# Reading a nanobody interface on a DUF2283 protein

A tyrosine on a strand of the target, a bacterial DUF2283 domain-containing protein, offers both its side chain and its backbone to a binder. Our starting nanobody lays its CDR3 loop along this strand, while CDR1 and CDR2 gather around the tyrosine and nearby helices. All structures and binding effects here are computed, not measured.

Target sequence: MKSTRLTYDPEGDILYITFGQSTPATGYQLSDQILLRVNPQTQQAAGLMLSNFSIHLQENYDLPLPGLNEEPETKAHLLHILQTAPVNHFLQLTEDQQDVSARLRHPTLQEALVG

Starting nanobody: QVQLVESGGGPVEAGGSLRLSCAASGRTSSILVMAWFRQAPGKEREFLSVLLWKAGSTSIADSVKGRFTMSRDPAKITVYLQMNGLKPEDTAVYYCAADWELVITENGYGDDYDDWGQGTQVTVSS

In silico complex, binder last:
Amino acid sequence: MKSTRLTYDPEGDILYITFGQSTPATGYQLSDQILLRVNPQTQQAAGLMLSNFSIHLQENYDLPLPGLNEEPETKAHLLHILQTAPVNHFLQLTEDQQDVSARLRHPTLQEALVG
Amino acid sequence: QVQLVESGGGPVEAGGSLRLSCAASGRTSSILVMAWFRQAPGKEREFLSVLLWKAGSTSIADSVKGRFTMSRDPAKITVYLQMNGLKPEDTAVYYCAADWELVITENGYGDDYDDWGQGTQVTVSS
């Protein structure tokens, strides 16, 4: 059964998003505020951690993703994950030449389940 | 702990309109979502709508889409359910709920919310 779980931590102002069942996953720190979790067996998104969640809802601005440049061989795969469902329901990417940034999206709740 | 108080229910003629309110108090900074449900006598509780509190975005059940809309007032920490074109089958107790977590499945939304109001009765006469 497909599921998406959204969990909010008000003390940290962090939104945790889990795609499907909770499984061990590889964490990719894309910025200080965005962590992408990837299932190493399926190579699909397992989750997101979004810090400063309420601030980004109030101030709509792009966040640079310097973590994408950690390993060139990983960058293309991570970009694919970020640009497809389910991740692209929550993040919108902007590429300016070689710089990649993201901003928070407000999906419809039905869209969050379906790609 | 979030306390929820519904209001605005009552008798209404078929075809009429009502606007329900649900005011939240207590630990409201923890609210991720607020939702409306209803329960008619002898029936299971039915999901109507959910609102992602900090964004204001909403989803509404297909059974009431086009007739019911959900909204919020952040200053009053209040959500509303506007109900138009009311029918006798809308007769139920209407409940407000809030939670710090939301699970979305292919079967829709669950009703396992942490906090619930006492409910407000809506009675639609034919």
């Amino acid at each position: 059964m497909k599921s998406t779980r959204l969990t909010y931590d008000p003390e940290g102002d962090i939104l945790y998003i889990t795609f499907g069942q909770s499984t061990p996953a590889t964490g990719y720190q894309l910025s200080d505020q965005i962590l992408l979790r990837v299932n190493p067996q399926t190579q699909q998104a397992a989750g997101l951690m979004l810090s400063n969640f309420s601030i980004h809802l109030q101030e709509n601005y792009d966040l640079p993703l310097p973590g994408l440049n950690e390993e060139p061989e990983t960058k293309a795969h991570l970009l694919h994950i970020l640009q497809t469902a389910p991740v692209n329901h929550f993040l919108q990417l902007t590429e300016d030449q070689q710089d990649v940034s993201a901003r928070l999206r407000h999906p419809t709740l039905q869209e969050a389940l379906v790609g | 702990q979030v306390q929820l108080v519904e209001s605005g229910g009552g008798p209404v003629e078929a075809g009429g309109s009502l606007r329900l309110s649900c005011a939240a108090s207590g630990r409201t900074s923890s609210i991720l979502v607020m939702a409306w449900f209803r329960q008619a006598p002898g029936k299971e509780r039915e999901f109507l709508s959910v609102l992602l509190w900090k964004a204001g975005s909403t989803s509404i059940a297909d059974s009431v889409k086009g007739r019911f809309t959900m909204s919020r007032d952040p200053a009053k920490i209040t959500v509303y359910l506007q109900m138009n074109g009311l029918k006798p089958e809308d007769t139920a107790v209407y409940y407000c709920a809030a939670d710090w977590e939301l699970v979305i499945t292919e079967n829709g939304y669950g009703d396992d919310y942490d906090d619930w109001g006492q409910g407000t009765q809506v009675t639609v006469s034919s």

Numbering runs sequentially along each chain rather than following an antibody scheme. Each variant is made from, and compared with, the best design so far, called the template.

1. What does L32V do in CDR1? The binder's Leu32 rests against that target tyrosine, Tyr8, and against Leu6. Prediction: the variant ranks far worse, and the model cannot place it reliably on the target. Valine is also hydrophobic, but it is shorter and branches next to the backbone, so it may fit this spot poorly.

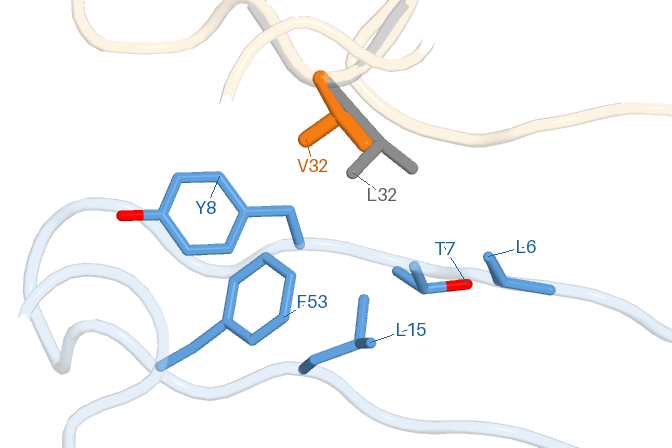
L32V laid onto the template's pose, with the old side chain in gray, the new one in orange, and target residues including Leu6 and Tyr8 in blue. Each close-up shows one of several predicted models, with close polar atoms joined by dashes; only those that persist from model to model count as bonds in the text.

2. How does T105G fare in CDR3? The binder's Thr105 meets the target's Met1. Prediction: the edit is deleterious. Glycine only grazes target Ser3 and Leu113, and its extra backbone freedom may loosen the loop.

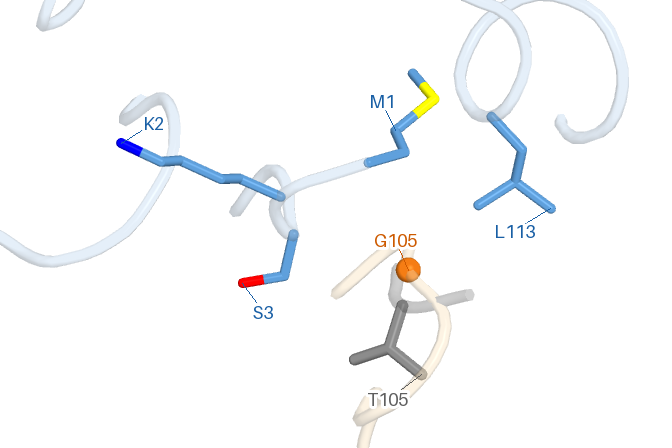
T105G with target Met1, Lys2, Ser3 and Leu113.

3. What about L32I? This swaps the binder leucine touching target Leu6 and Tyr8 for its isomer. Prediction: it is severely damaging, and the binding arrangement becomes uncertain. Size and hydrophobicity are essentially unchanged, which points to side-chain shape as the likely issue.

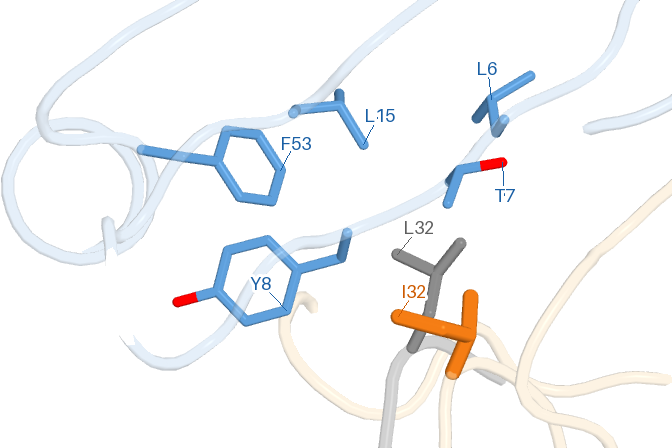
L32I among target Leu6, Thr7, Tyr8, Leu15 and Phe53.

4. And L32H? Here a ring replaces the binder leucine beside target Leu6 and Tyr8. Prediction: the variant ranks much worse, again without a dependable placement. Flat, polar histidine is probably a poor match for these largely nonpolar neighbors.

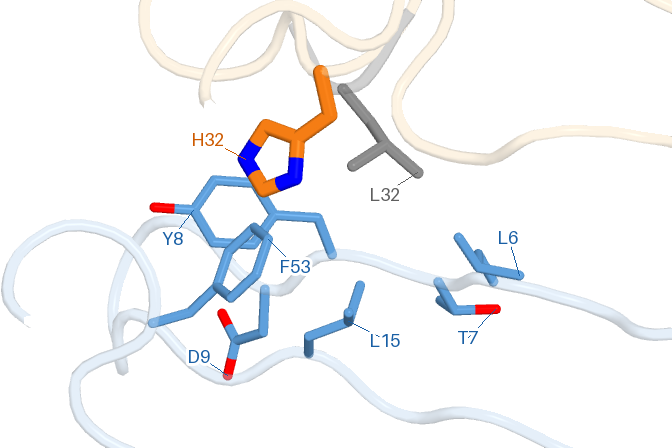
L32H laid onto the template's pose, near target Leu6, Tyr8 and Asp9.

5. What follows from I104Q? The binder's Ile104, in CDR3, forms a backbone hydrogen bond with target Thr4 and leans on Leu113. Prediction: the edit is strongly deleterious. Glutamine keeps both contacts, so their presence alone does not explain the result. A polar amide may simply be a poor partner for the target's leucine.

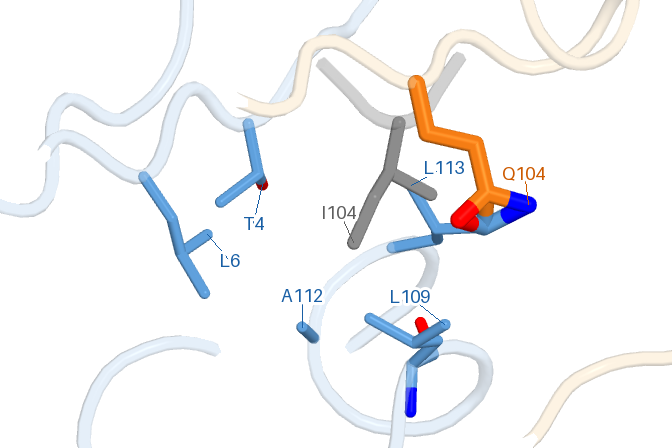
I104Q with target Thr4, Leu6, Leu109, Ala112 and Leu113.

6. Where does S59D land? The binder's Ser59, in CDR2, lies against target Leu109. Prediction: the variant ranks better and becomes the template. Aspartate touches the same leucine and picks up no new partner, leaving the gain unexplained by contacts.

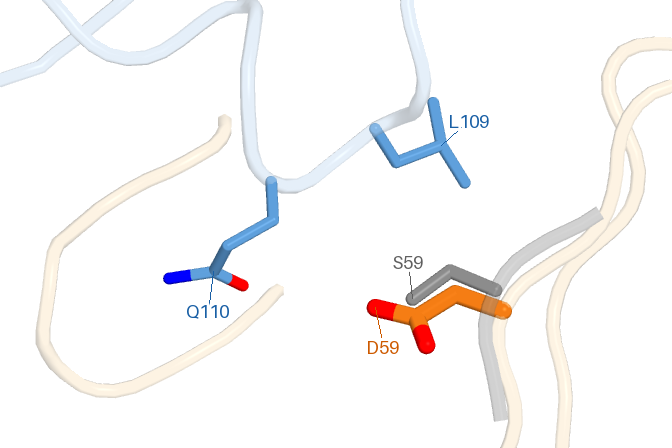
S59D beside target Leu109 and Gln110.

7. What happens with K54F? The binder's Lys54, also in CDR2, reaches target Tyr8, Phe53, Ser54 and Leu57. Prediction: the edit is beneficial and is carried forward with S59D. Phenylalanine keeps Phe53 and Leu57 while trading Tyr8 and Ser54 for Leu15 and His106. An aromatic ring plausibly suits this hydrophobic patch better than a charged chain does. Elsewhere, binder Leu52 now meets target Leu6 and binder Glu106 meets target Lys2, while binder Asp59 leaves Leu109.

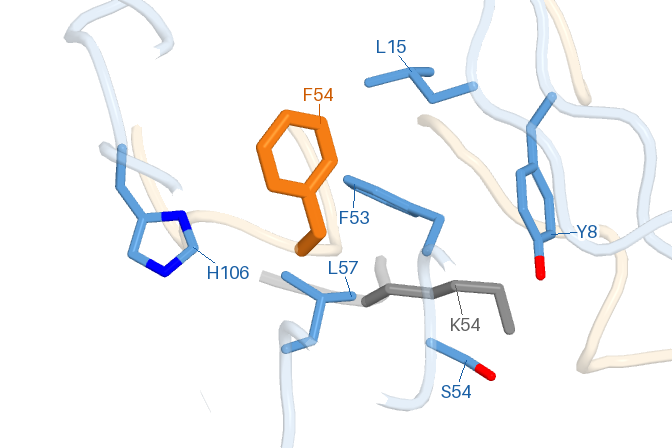
K54F with target Tyr8, Leu15, Phe53, Ser54, Leu57 and His106.

8. How does Y109D compare? The binder's Tyr109, in CDR3, sits against the target's Leu109, which happens to share its number. Prediction: this variant ranks far worse. Aspartate holds no lasting contact with the target, and other contacts shift, with binder Ser30 losing target Pro10 and binder Leu52 losing target Leu6. A small, charged group probably cannot cover the leucine as the ring does.

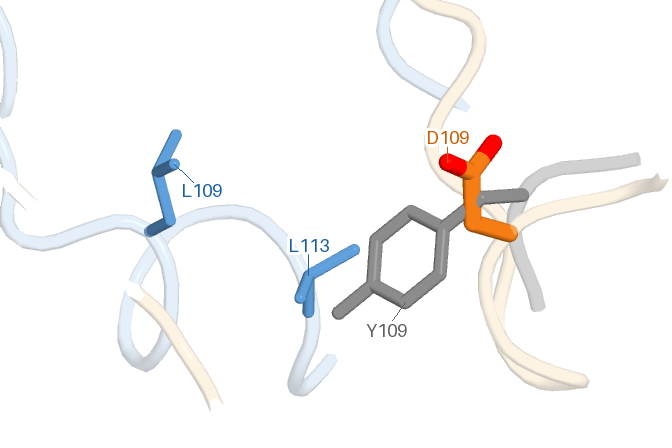
Y109D near target Leu109 and Leu113.

9. What does T58F bring? The binder's Thr58, in CDR2, only brushes target Leu109. Prediction: the edit is neutral, and the template stays. Phenylalanine makes equally faint contact, while binder Phe54 loses target Leu15. The added bulk seems to find little to grip.

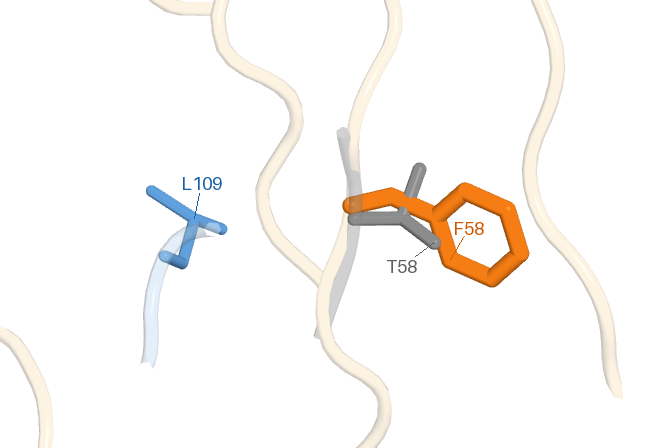
T58F near target Leu109.

10. What is the effect of T105L? The template's Thr105 still contacts target Met1. Prediction: it is tolerated, with no clear gain. Leucine skims target Lys2, Ser3 and Leu113, and binder Glu106 takes over the Leu113 contact from Ile104. Both leucine and glycine give up Met1, so glycine's penalty more likely reflects flexibility or the lack of a side chain.

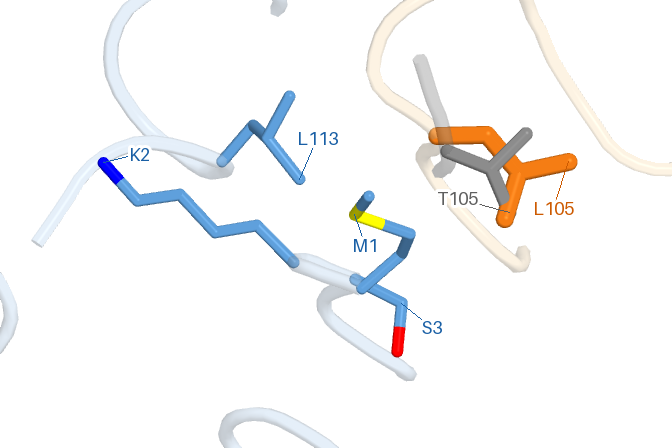
T105L with target Met1, Lys2, Ser3 and Leu113.

11. How does S57P play out? The binder's Ser57, in CDR2, lightly touches target Pro107, Thr108 and Leu109. Prediction: the variant ranks worse. Proline stays in faint contact with Pro107 and Leu109, while binder Phe54 exchanges target Leu15 and His106 for Tyr8. Proline's restricted backbone may bend the loop unfavorably.

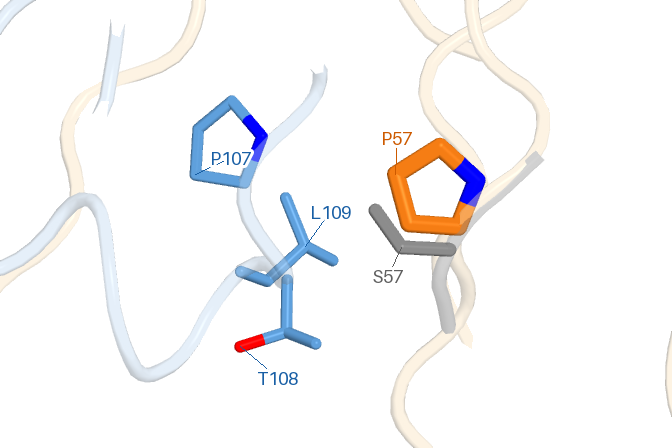
S57P alongside target Pro107, Thr108 and Leu109.

12. What about Y109I? This puts an aliphatic side chain where the binder's tyrosine meets target Leu109. Prediction: the edit is damaging, though less so than aspartate. Isoleucine hardly reaches the leucine, and binder Leu52 and Phe54 change partners. Hydrophobic character apparently is not enough without the ring's reach and breadth.

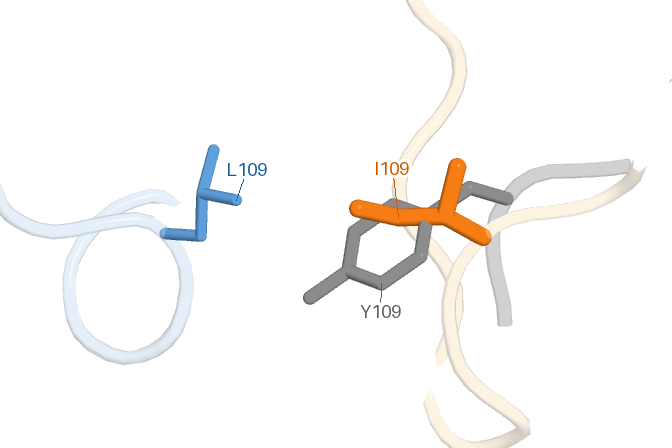
Y109I near target Leu109.

13. What does F54Y do? The template's Phe54 nestles among target Leu15, Phe53, Leu57 and His106. Prediction: the variant ranks about the same and is not carried forward. Tyrosine keeps all these partners, suggesting that the ring does the work and the hydroxyl adds little.

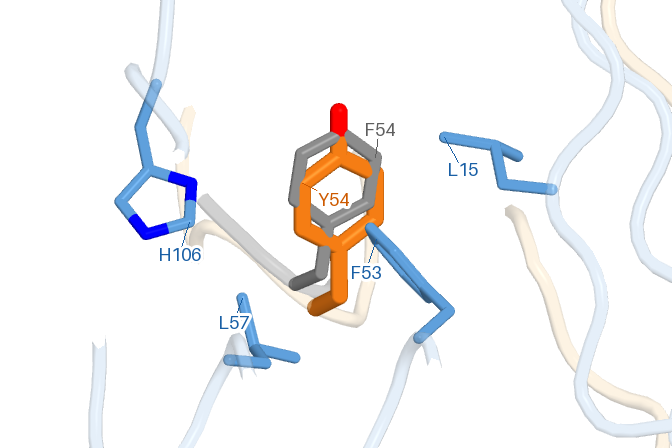
F54Y among target Leu15, Phe53, Leu57 and His106.

14. How does S57D fare? The binder's Ser57 has only glancing contact with target Pro107, Thr108 and Leu109. Prediction: the edit is neutral, so serine stays. Aspartate settles against Thr108 and hydrogen-bonds to the backbone of Leu109, but binder Phe54 loses target Leu15 and His106. These changes may cancel. The same Phe54 contacts vanish with proline, so their loss is unlikely to explain that penalty alone.

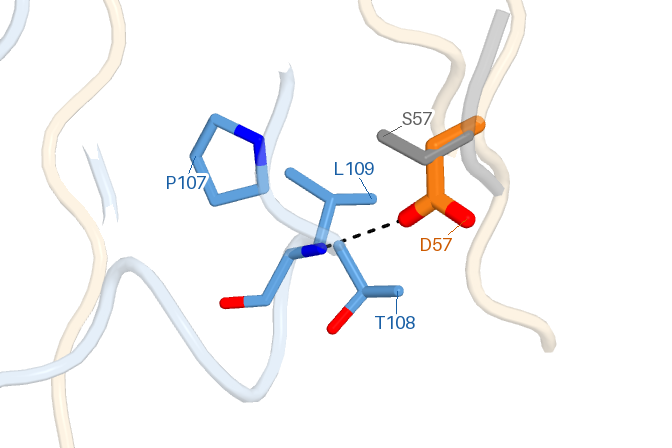
S57D alongside target Pro107, Thr108 and Leu109.

15. What comes of I104S? The binder's Ile104 pairs with the backbone of target Thr4 and contacts Leu113. Prediction: it is highly damaging. Serine retains both interactions. Binder Glu106 loses target Lys2, and CDR2 gains contacts with target Pro107 and Leu109. With two polar residues of different sizes faring so poorly, the likely requirement is nonpolar bulk.

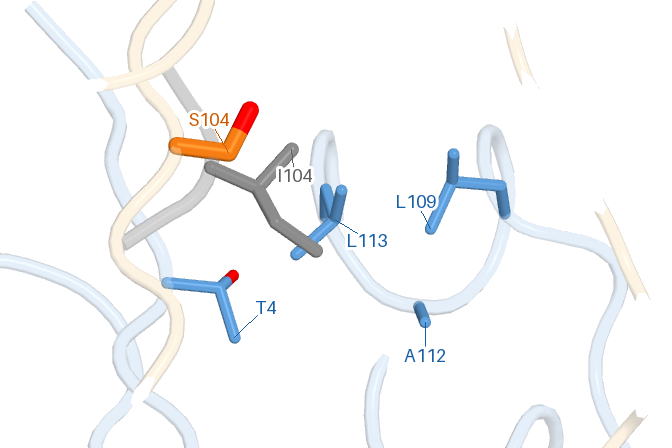
I104S with target Thr4, Leu109, Ala112 and Leu113.

16. Where does F54I leave things? The binder's Phe54 spans target Leu15, Phe53, Leu57 and His106. Prediction: the variant ranks worse. Isoleucine keeps Phe53 and Leu57 and touches Tyr8, but misses Leu15 and His106. Binder Ser30 and Leu52 also lose their contacts with target Pro10 and Leu6, respectively. The patch seems to prefer a broad ring to a compact, branched chain.

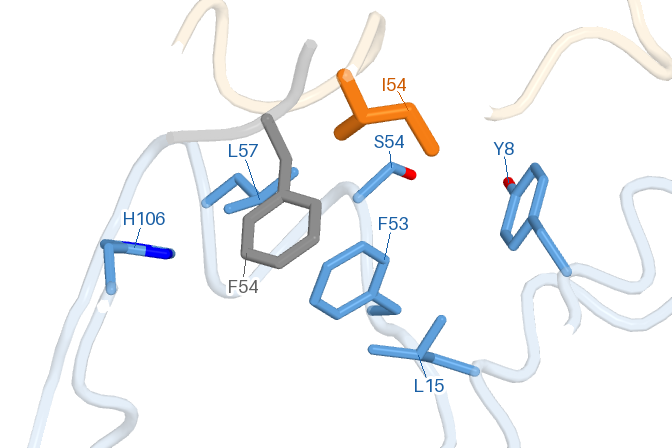
F54I with target Tyr8, Leu15, Phe53, Leu57 and His106.

17. How does L32I behave alongside S59D and K54F? The template's Leu32 still rests on target Leu6 and Tyr8. Prediction: the edit is deleterious, though more mildly than before. This time isoleucine has a defined place against target Leu6, Thr7 and Tyr8, while binder Glu106 loses target Lys2. The CDR2 edits may cushion the change, but leucine's shape still appears to fit better.

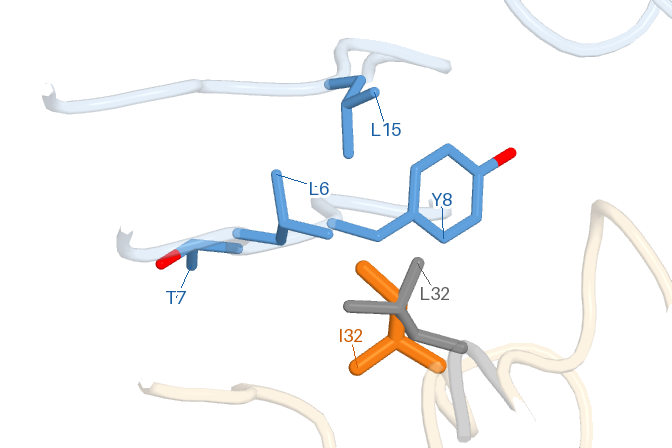
L32I beside target Leu6, Thr7, Tyr8 and Leu15.

The best design overall is the variant from step 7, carrying S59D and K54F. It ranks far better than the starting nanobody, and its interface is predicted with confidence.

Final sequence: QVQLVESGGGPVEAGGSLRLSCAASGRTSSILVMAWFRQAPGKEREFLSVLLWFAGSTDIADSVKGRFTMSRDPAKITVYLQMNGLKPEDTAVYYCAADWELVITENGYGDDYDDWGQGTQVTVSS

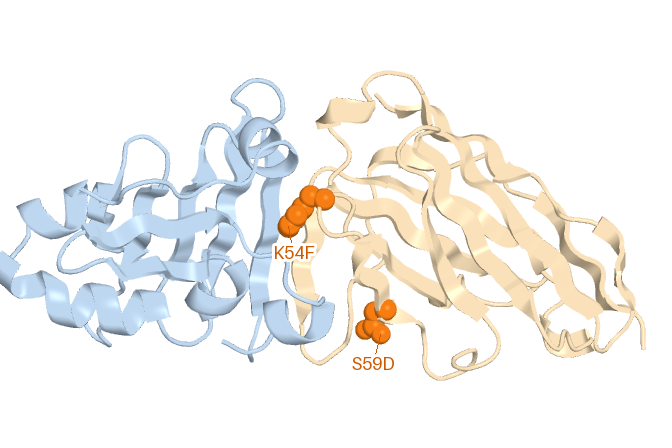
The final complex, with the target in pale blue, the binder in pale orange, and the side chains changed by S59D and K54F as orange spheres.

What does this target want from a binder? The modelled interface rests on strand pairing: the backbones of binder Trp100, Leu102 and Ile104 hydrogen-bond to target Tyr8, Leu6 and Thr4, and binder Glu101 forms a salt bridge with target Arg5. Of these binder residues, only Ile104 is tested.

Around that strand, the predictions favor well-shaped hydrophobic side chains on the binder: leucine at 32 against target Leu6 and Tyr8, phenylalanine or tyrosine at 54 against target Phe53 and Leu57, isoleucine at 104 against target Leu113, and tyrosine at 109 against target Leu109. They also favor aspartate over serine at 59, for reasons the contacts do not reveal.

Binder positions 57, 58 and 105 accept some changes without predicted gain. The predictions argue against proline at 57, glycine at 105, polar residues at 104, smaller side chains at 109, lysine or isoleucine at 54, and even close relatives of leucine at 32.